# Shaping a minibinder for a PPOX class F420-dependent oxidoreductase

A tryptophan juts from a helix rich in leucine and arginine, offering a broad ring for a binder to lean against. It belongs to our target, a PPOX class F420-dependent oxidoreductase from Catellatospora, whose sequence here may be just one domain. Every structure and binding verdict below comes from computation, not experiment.

The target: MPTVADLEFGNYLLVTTFRKDGRAVPTPVWAVRDGADIYVWTVTDSGKVKRLRRSSKVTISDCDVRGKVTGPTIPARARLLGPDETAAVRHLLIKKYGLLGRLTLWGSRIRRGLDGTIGVRITDPAA

The starting binder, 93 residues long: MKNLTPEEYAKIAKAIDEAQSEEELKKALKDLGVVLPIKLKSPKTPYPFSLDEMEHSDHVSPEKTDNPNELRGILYDPFTKKTYILILRKIKQ

Predicted structure:
């Protein structure tokens, strides 16, 4: 069973957050690896971000754009990033996704502003 | 699009980054010989989960294309609950 540092994934990561009652909520998101960690970019005003403000506990797996799981599901810790770190995540996404990445980031900026999206750092659970 | 020089890529990237509206973006891309059509795509197979039960994001999944002048992506719009093909295409002229 891989760790966050070892997990292979393609264009999407299925990030599962949990409601207060423990019910799982899976969400496919854009993700990019940087070293041992995985970084996610997502909408600030979303249920997943609200759930992450309450708890850093998640599971992650490789998936397609619609969330069909295509690999192992592993435990992880997810922490919301500030604006400077989120800007760094946008640069990583541009490197990974090229012009489609720029177009998506552009569309999000026009509709939501830069503060309408937020980066997430995904690491292995605490030892 | 595999047929872009680094200079062409930089000009297209700048046009995308600087545009302040969809109209401005399409005009700037057209001036560079690039069009941005968007096509409605109906799902051909059921999802493993209901789209209403999943939180989707403003994300585009790259889609394969045999056309070297073209870049394609699949966009799910959670407000209309429809799937679109986003295409960035170099005009052949």
């Amino acid at each position: 069973m891989p760790t966050v540092a070892d997990l292979e994934f393609g264009n999407y990561l299925l990030v599962t957050t949990f409601r207060k009652d423990g019910r799982a909520v899976p969400t496919p998101v854009w993700a990019v690896r940087d070293g041992a960690d995985i970084y996610v970019w997502t909408v600030t005003d979303s249920g997943k971000v609200k759930r992450l403000r309450r708890s850093s506990k998640v599971t992650i797996s490789d998936c397609d754009v619609r969330g069909k799981v295509t690999g192992p599901t592993i435990p992880a810790r997810a922490r919301l990033l500030g604006p400077d770190e989120t800007a760094a995540v946008r640069h990583l996404l541009i490197k990974k996704y090229g012009l489609l990445g720029r177009l998506t980031l552009w569309g999000s900026r026009i509709r939501r502003g830069l503060d309408g999206t937020i980066g997430v750092r995904i690491t292995d659970p605490a030892a | 699009m595999k047929n872009l020089t680094p200079e062409e890529y930089a000009k297209i990237a700048k046009a995308i980054d600087e545009a302040q509206s969809e109209e401005e973006l399409k005009k700037a891309l057209k001036d560079l010989g690039v069009v941005l059509p968007i096509k409605l795509k109906s799902p051909k197979t059921p999802y493993p989960f209901s789209l209403d039960e999943m939180e989707h994001s403003d994300h585009v999944s790259p889609e394969k294309t045999d056309n070297p002048n073209e870049l394609r992506g699949i966009l799910y719009d959670p407000f209309t609950k429809k799937t679109y093909i986003l295409i960035l295409r170099k005009i052949k002229q």

That tryptophan is the target's W106. Each variant is compared with the parent, the best design so far. Edits are always in the binder, and the residues they touch are the target's.

## 1. What do I16V and D17E do to the first helix?

I16 rests on target R102, L103 and W106, while D17 forms a salt bridge with R102. The predicted loss is large, and the variant cannot be reliably placed on the target. A shorter hydrophobe and a longer acid may both spoil the fit.

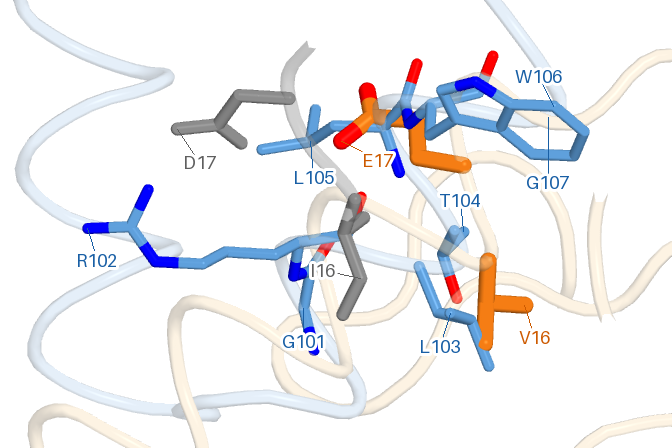
I16V and D17E near target R102, L103 and W106, laid onto the parent's pose, with old side chains gray, new ones orange and the target blue. Here and below, any dashes link polar atoms that lie close in one sampled model; the text goes by what most predictions agree on, which may be fewer bonds.

## 2. How does the loop take H59Y and P62L?

H59 lies against target Y12 and W30, and P62 against L100. Computed binding goes down sharply, leaving no trustworthy pose. Losing proline's rigidity could unsettle the loop, but the edits cannot be separated.

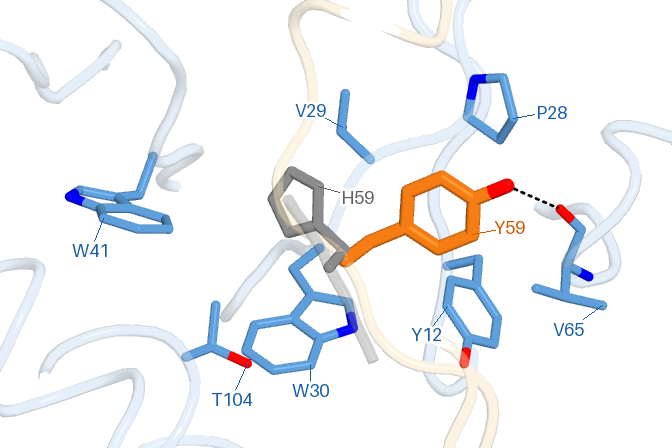
H59Y beside target Y12 and W30.

## 3. What follows from L25I and E55Y?

L25 touches target W106; E55 pairs with R51 and hydrogen-bonds to the K48 backbone. The result is a large predicted loss. I25 still meets W106, but Y55 trades those polar links for contact with P28 and the binder shifts, perhaps into a poorer fit.

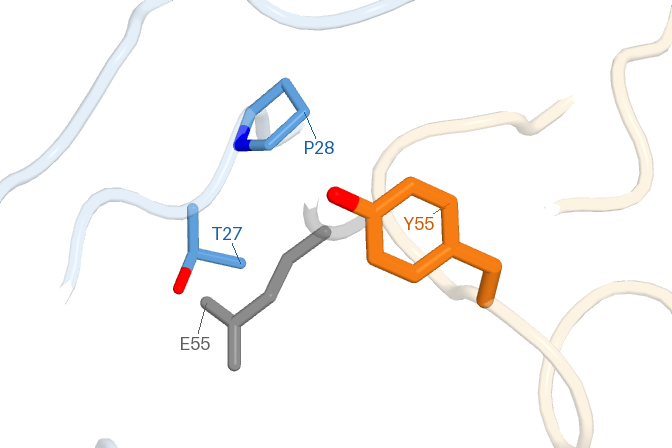
E55Y near target T27 and P28, with the parent laid onto the new pose.

## 4. What about P37Y and T83E in the strands?

Neither old residue touches the target consistently. Computed binding goes up, and this variant becomes the parent. The new side chains make no steady contact either, but binder P48, F49 and E53 gain contacts with target R66, G67 and R19, respectively. The benefit may be indirect.

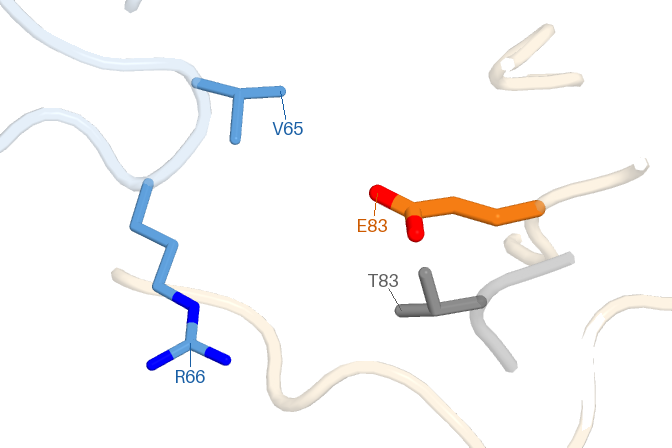
T83E near target V65 and R66.

## 5. Where do L71F and F79M lead?

L71 covers target L99 and L100, and loop residue F79 grazes R112. The pair brings a predicted loss. F71 keeps both leucines, M79 has no steady partner, and binder E53 loses its bridge to R19. The ring may fit the leucine patch less neatly, though the cause is uncertain.

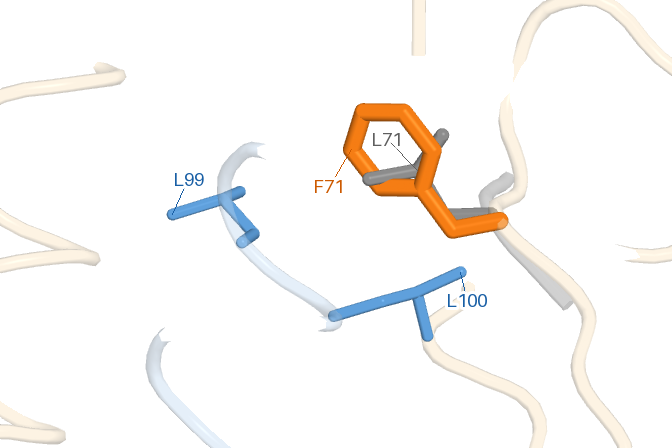
L71F against target L99 and L100.

## 6. What happens with P46A and E53H?

P46 brushes target R66, while E53, in the third helix, bridges to R19 and R51. Computed binding holds level. Both positions lose contact, but the binder shifts, bringing its F49 and L51 onto W106. New packing may offset the lost charge pairs.

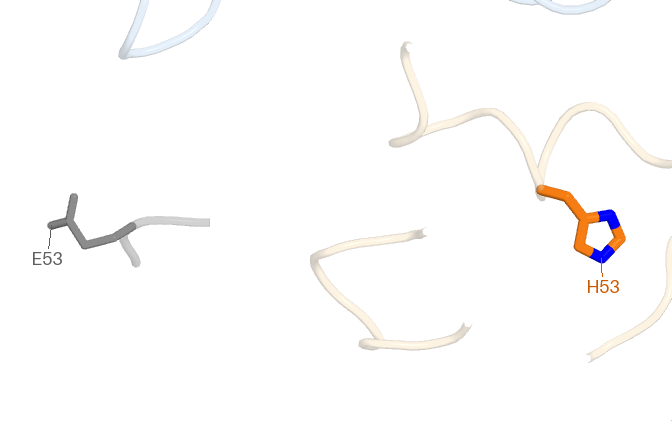
E53H, with the parent laid onto the new pose and no target residue close enough to draw.

## 7. How do the larger rings of H56W and H59F fare?

H56 skims target T42 and V43; H59 touches Y12, W30 and V65. Little changes in predicted binding. W56 finds P28, and F59 keeps histidine's partners, suggesting that its nitrogens are dispensable.

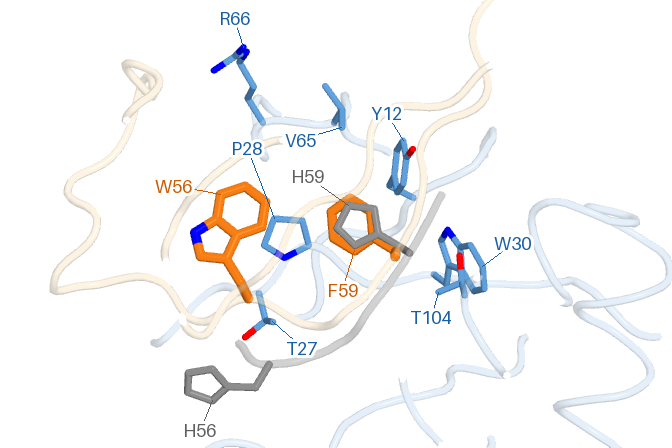
H56W and H59F among target Y12, P28, W30 and V65.

## 8. What comes of P48L and E55F?

Binder P48 contacts target R66, and E55 pairs with target K48 and R51. There is no clear predicted gain or loss. L48 loses contact, while a shifted pose puts F55 against W106, G107 and R111. Again, packing may compensate for salt bridges.

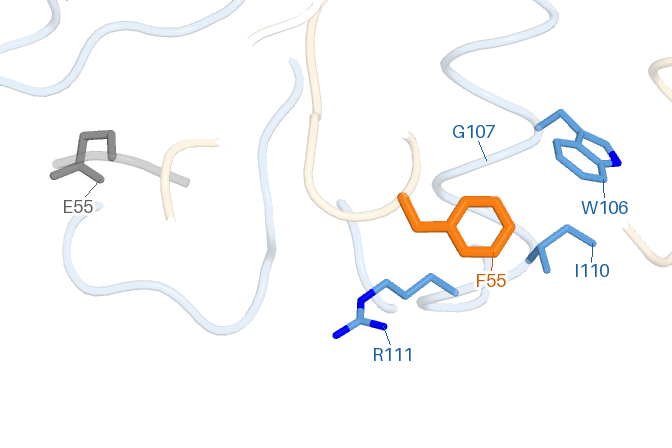
E55F near target W106, G107 and R111, with the parent laid onto the new pose.

## 9. Do A13V and F49L change the picture?

A13 sits on target R102, and F49 on L14, P26 and G67. Computed binding stays about the same. V13 keeps R102, while L49 disengages as the pose moves. Binder S61 picks up N11 and Y12, possibly making up the difference.

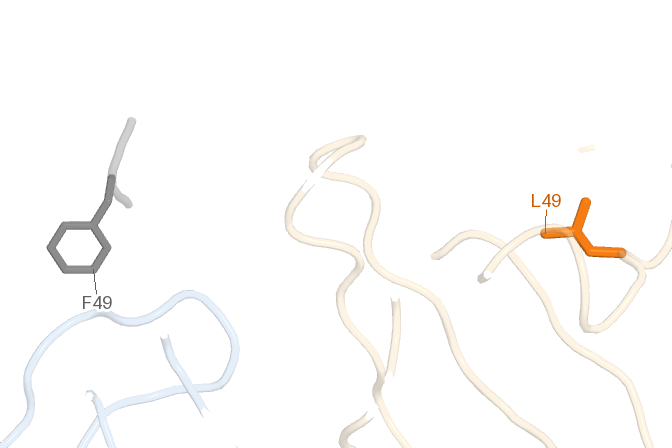
F49L, with the parent laid onto the new pose and no target residue close enough to draw.

## 10. What is the effect of H59M and G73W?

H59 meets target Y12, W30 and V65; strand residue G73 only just reaches L100. Computed binding goes down. W73 covers L100 and L103, but M59 has no steady contact, and binder D58 and P62 leave W41 and Y97. Either edit could have displaced the loop.

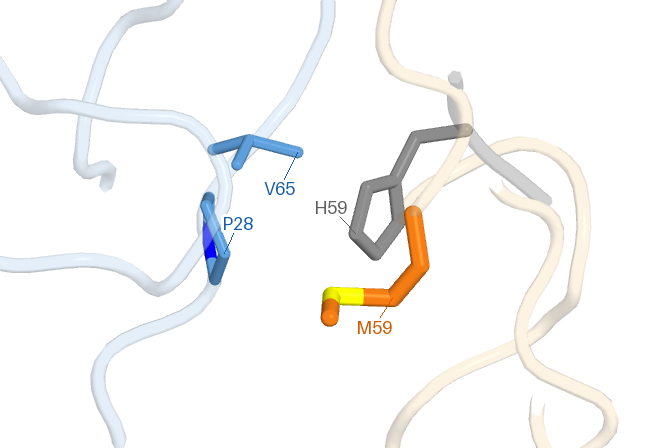
H59M near target P28 and V65, with the parent laid onto the new pose.

## 11. How conservative are I16L and D58E?

I16 touches target R102, L103 and W106; D58 lies on W41 and bridges to R111 and R112. Predicted binding is essentially unchanged. L16 gives up W106, while E58 retains aspartate's partners and adds a hydrogen bond to S108. These changes may balance.

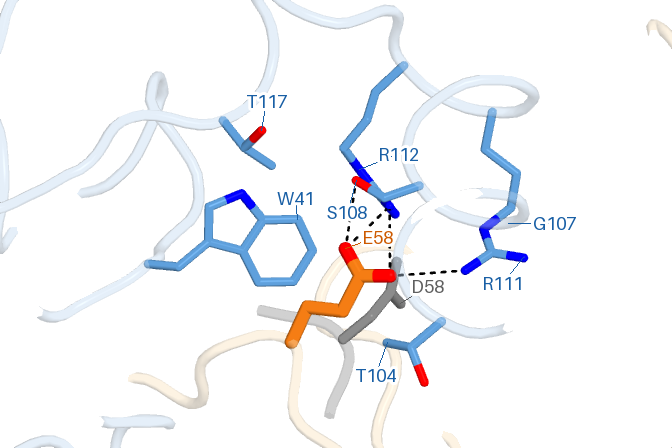
D58E among target W41, S108, R111 and R112.

## 12. What do the smaller side chains of L25V and E55T bring?

L25 leans on target W106, and E55 pairs with K48 and R51. They bring a predicted loss. V25 still reaches W106, but the binder moves and T55 merely grazes R111 and R112. Unlike phenylalanine, threonine seems to offer little in exchange for the bridges.

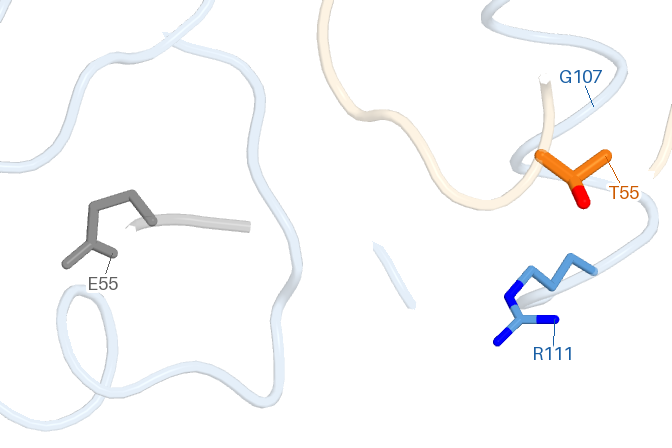
E55T near target G107 and R111, with the parent laid onto the new pose.

## 13. How do A19K and L25F sit beside the tryptophan?

A19 and L25 both contact target W106, A19 also through a backbone hydrogen bond. Down goes computed binding. F25 adds L103 and K19 adds a backbone bond to R109, but position 19 stops packing on W106 and binder L88 leaves L103. The extra bulk may crowd this patch.

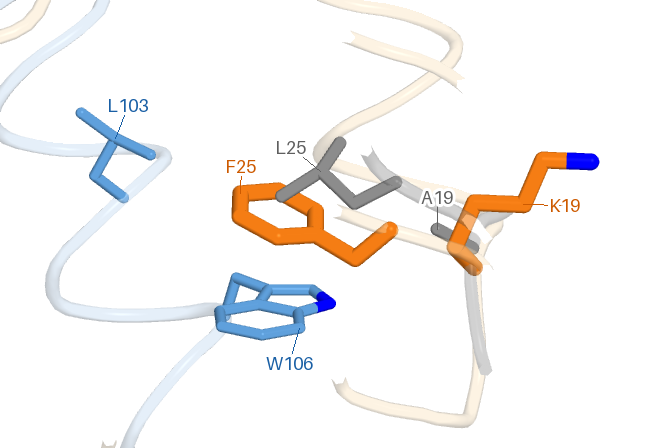
A19K and L25F beside target L103 and W106.

## 14. What do the loop edits P43S and D58N do?

Binder P43 has no steady partner; D58 touches target W41 and bridges to R111 and R112. This is a predicted gain, and the variant becomes the parent. S43 stays out of contact, while neutral N58 keeps W41 and hydrogen-bonds to S108 and R112. The pose shifts, putting binder F49 and L51 on W106 and L51 on I110. That packing may help, though variant 6 made a similar move without a predicted gain, and neither edit can claim the credit alone.

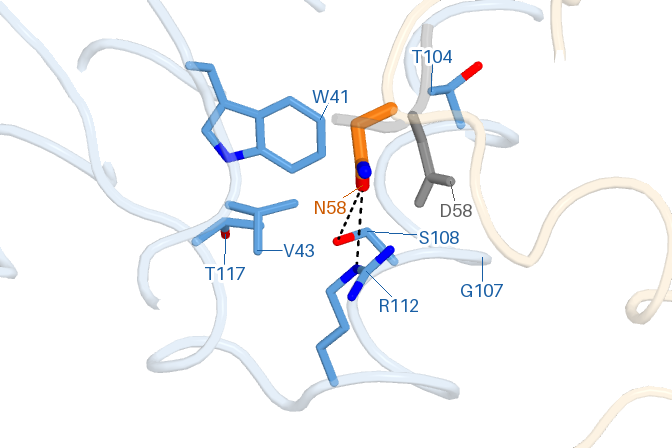
D58N among target W41, S108 and R112.

## 15. What should we expect from A13P and L36E?

A13 rests on target R102, and strand residue L36 on L103. A large predicted loss follows. P13 touches L99 and R102, E36 makes no steady contact, and binder F49 and L51 slide off W106. Proline can disrupt a helix and glutamate suits a greasy patch poorly, so either could be responsible.

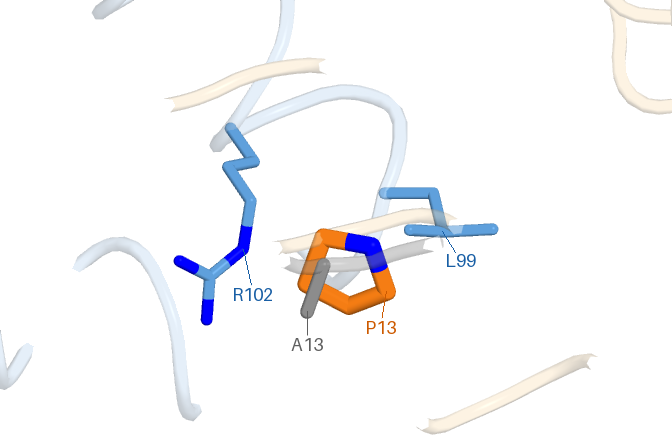
A13P beside target L99 and R102.

## 16. How does the site respond to I16Y and R72W?

I16 contacts target R102, L103 and W106, while strand residue R72 brushes L100. Computed binding goes down steeply. W72 still only brushes L100; Y16 reaches L99 but leaves W106, as does binder F49. Since leucine also left W106 with little predicted cost, tyrosine's bulk or the second edit is a likelier cause.

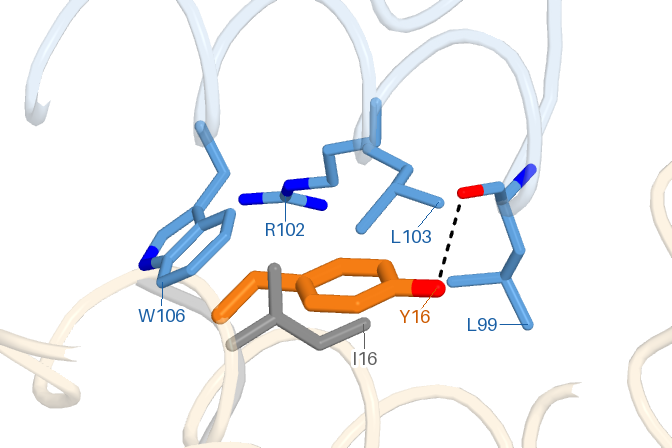
I16Y among target L99, R102, L103 and W106.

## 17. What happens when F49L and H59G remove two rings?

F49 lies on target W106; H59 contacts Y12 and W30 and hydrogen-bonds to Y12. Computed binding hardly moves. L49 disengages, but G59 and binder V60 bond to Y12 through the backbone. Main-chain contacts can apparently stand in for the histidine.

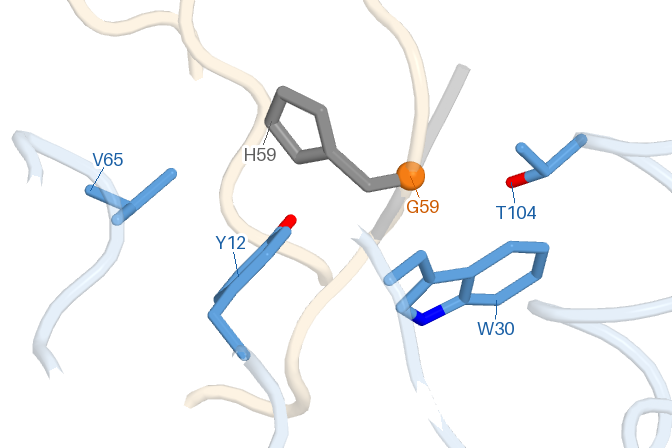
H59G near target Y12 and W30.

## 18. And N58E with H59Y?

N58 hydrogen-bonds to target S108 and R112, and H59 meets Y12 and W30. Predicted binding comes out level. E58 turns to T42, V43 and a salt bridge with K48, while Y59 keeps Y12 and W30 and bonds to the V65 backbone. Tyrosine is tolerated here, casting suspicion on P62L in variant 2, although the parents differ.

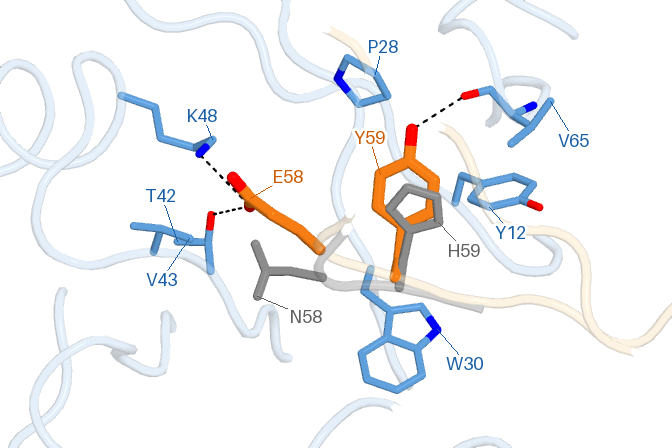
N58E and H59Y among target Y12, W30, T42, K48 and V65.

## 19. What do L25W and V60F do to the fit?

L25 touches target W106; V60 rests on W30 and L100, with a backbone bond to W30. The pair gives a large predicted loss. W25 adds L103 and F60 adds Y97 and G101, yet binder F49, L51 and L86 lose W106, I110 and L103, respectively. Larger rings probably push other contacts apart.

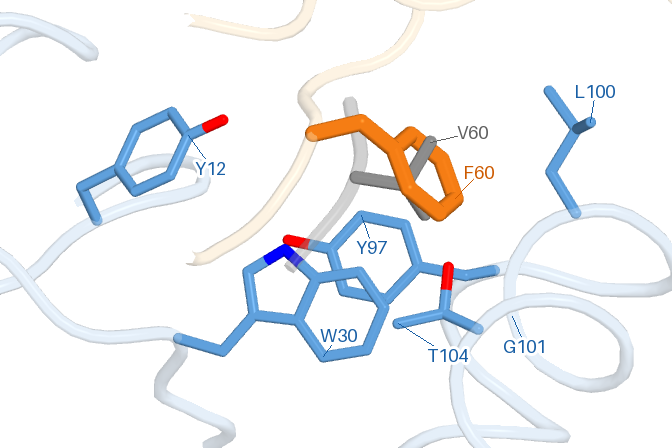
V60F among target Y12, W30, Y97 and L100.

## What does this target want from a binder?

Variant 14 is the best design, carrying P37Y, T83E, P43S and D58N. Its modelled interface is confident, and its predicted gain over the start is large.

Its sequence: MKNLTPEEYAKIAKAIDEAQSEEELKKALKDLGVVLYIKLKSSKTPYPFSLDEMEHSNHVSPEKTDNPNELRGILYDPFTKKEYILILRKIKQ

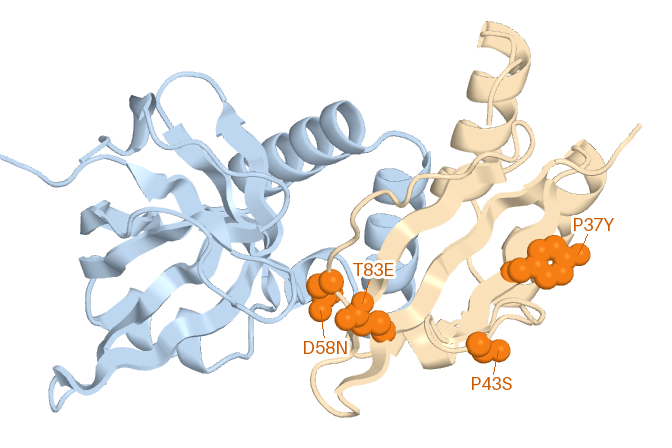
The final complex, target pale blue and binder pale orange, with side chains changed from the start as orange spheres.

The predictions favor hydrophobic cover for target L99, L100, L103 and W106. Binder Y9, I12, I16, A19, L25, L36, L71, L86 and L88 supply it, joined by F49 and L51 at W106. Medium aliphatic side chains look safest at 16, 25, 36 and 71, and a small one at 13.

Around that patch, the favored design meets the target's arginines with polar groups: D17 at R102, N58 at R112 and, in the final pose, E83 at R66. Its loop holds target Y12 and W30 through H59, V60 and S61, with P62 on Y97. Position 58 accepts an amide or an acid, and 59 tolerates aromatic rings or glycine.

The predictions discourage proline in the first helix, charge at 36, replacing P62 with leucine, and large rings at 16, 25, 60, 71 or 73. Because every edit came with a partner, these are warnings about pairs, and the blame for any single position remains an inference.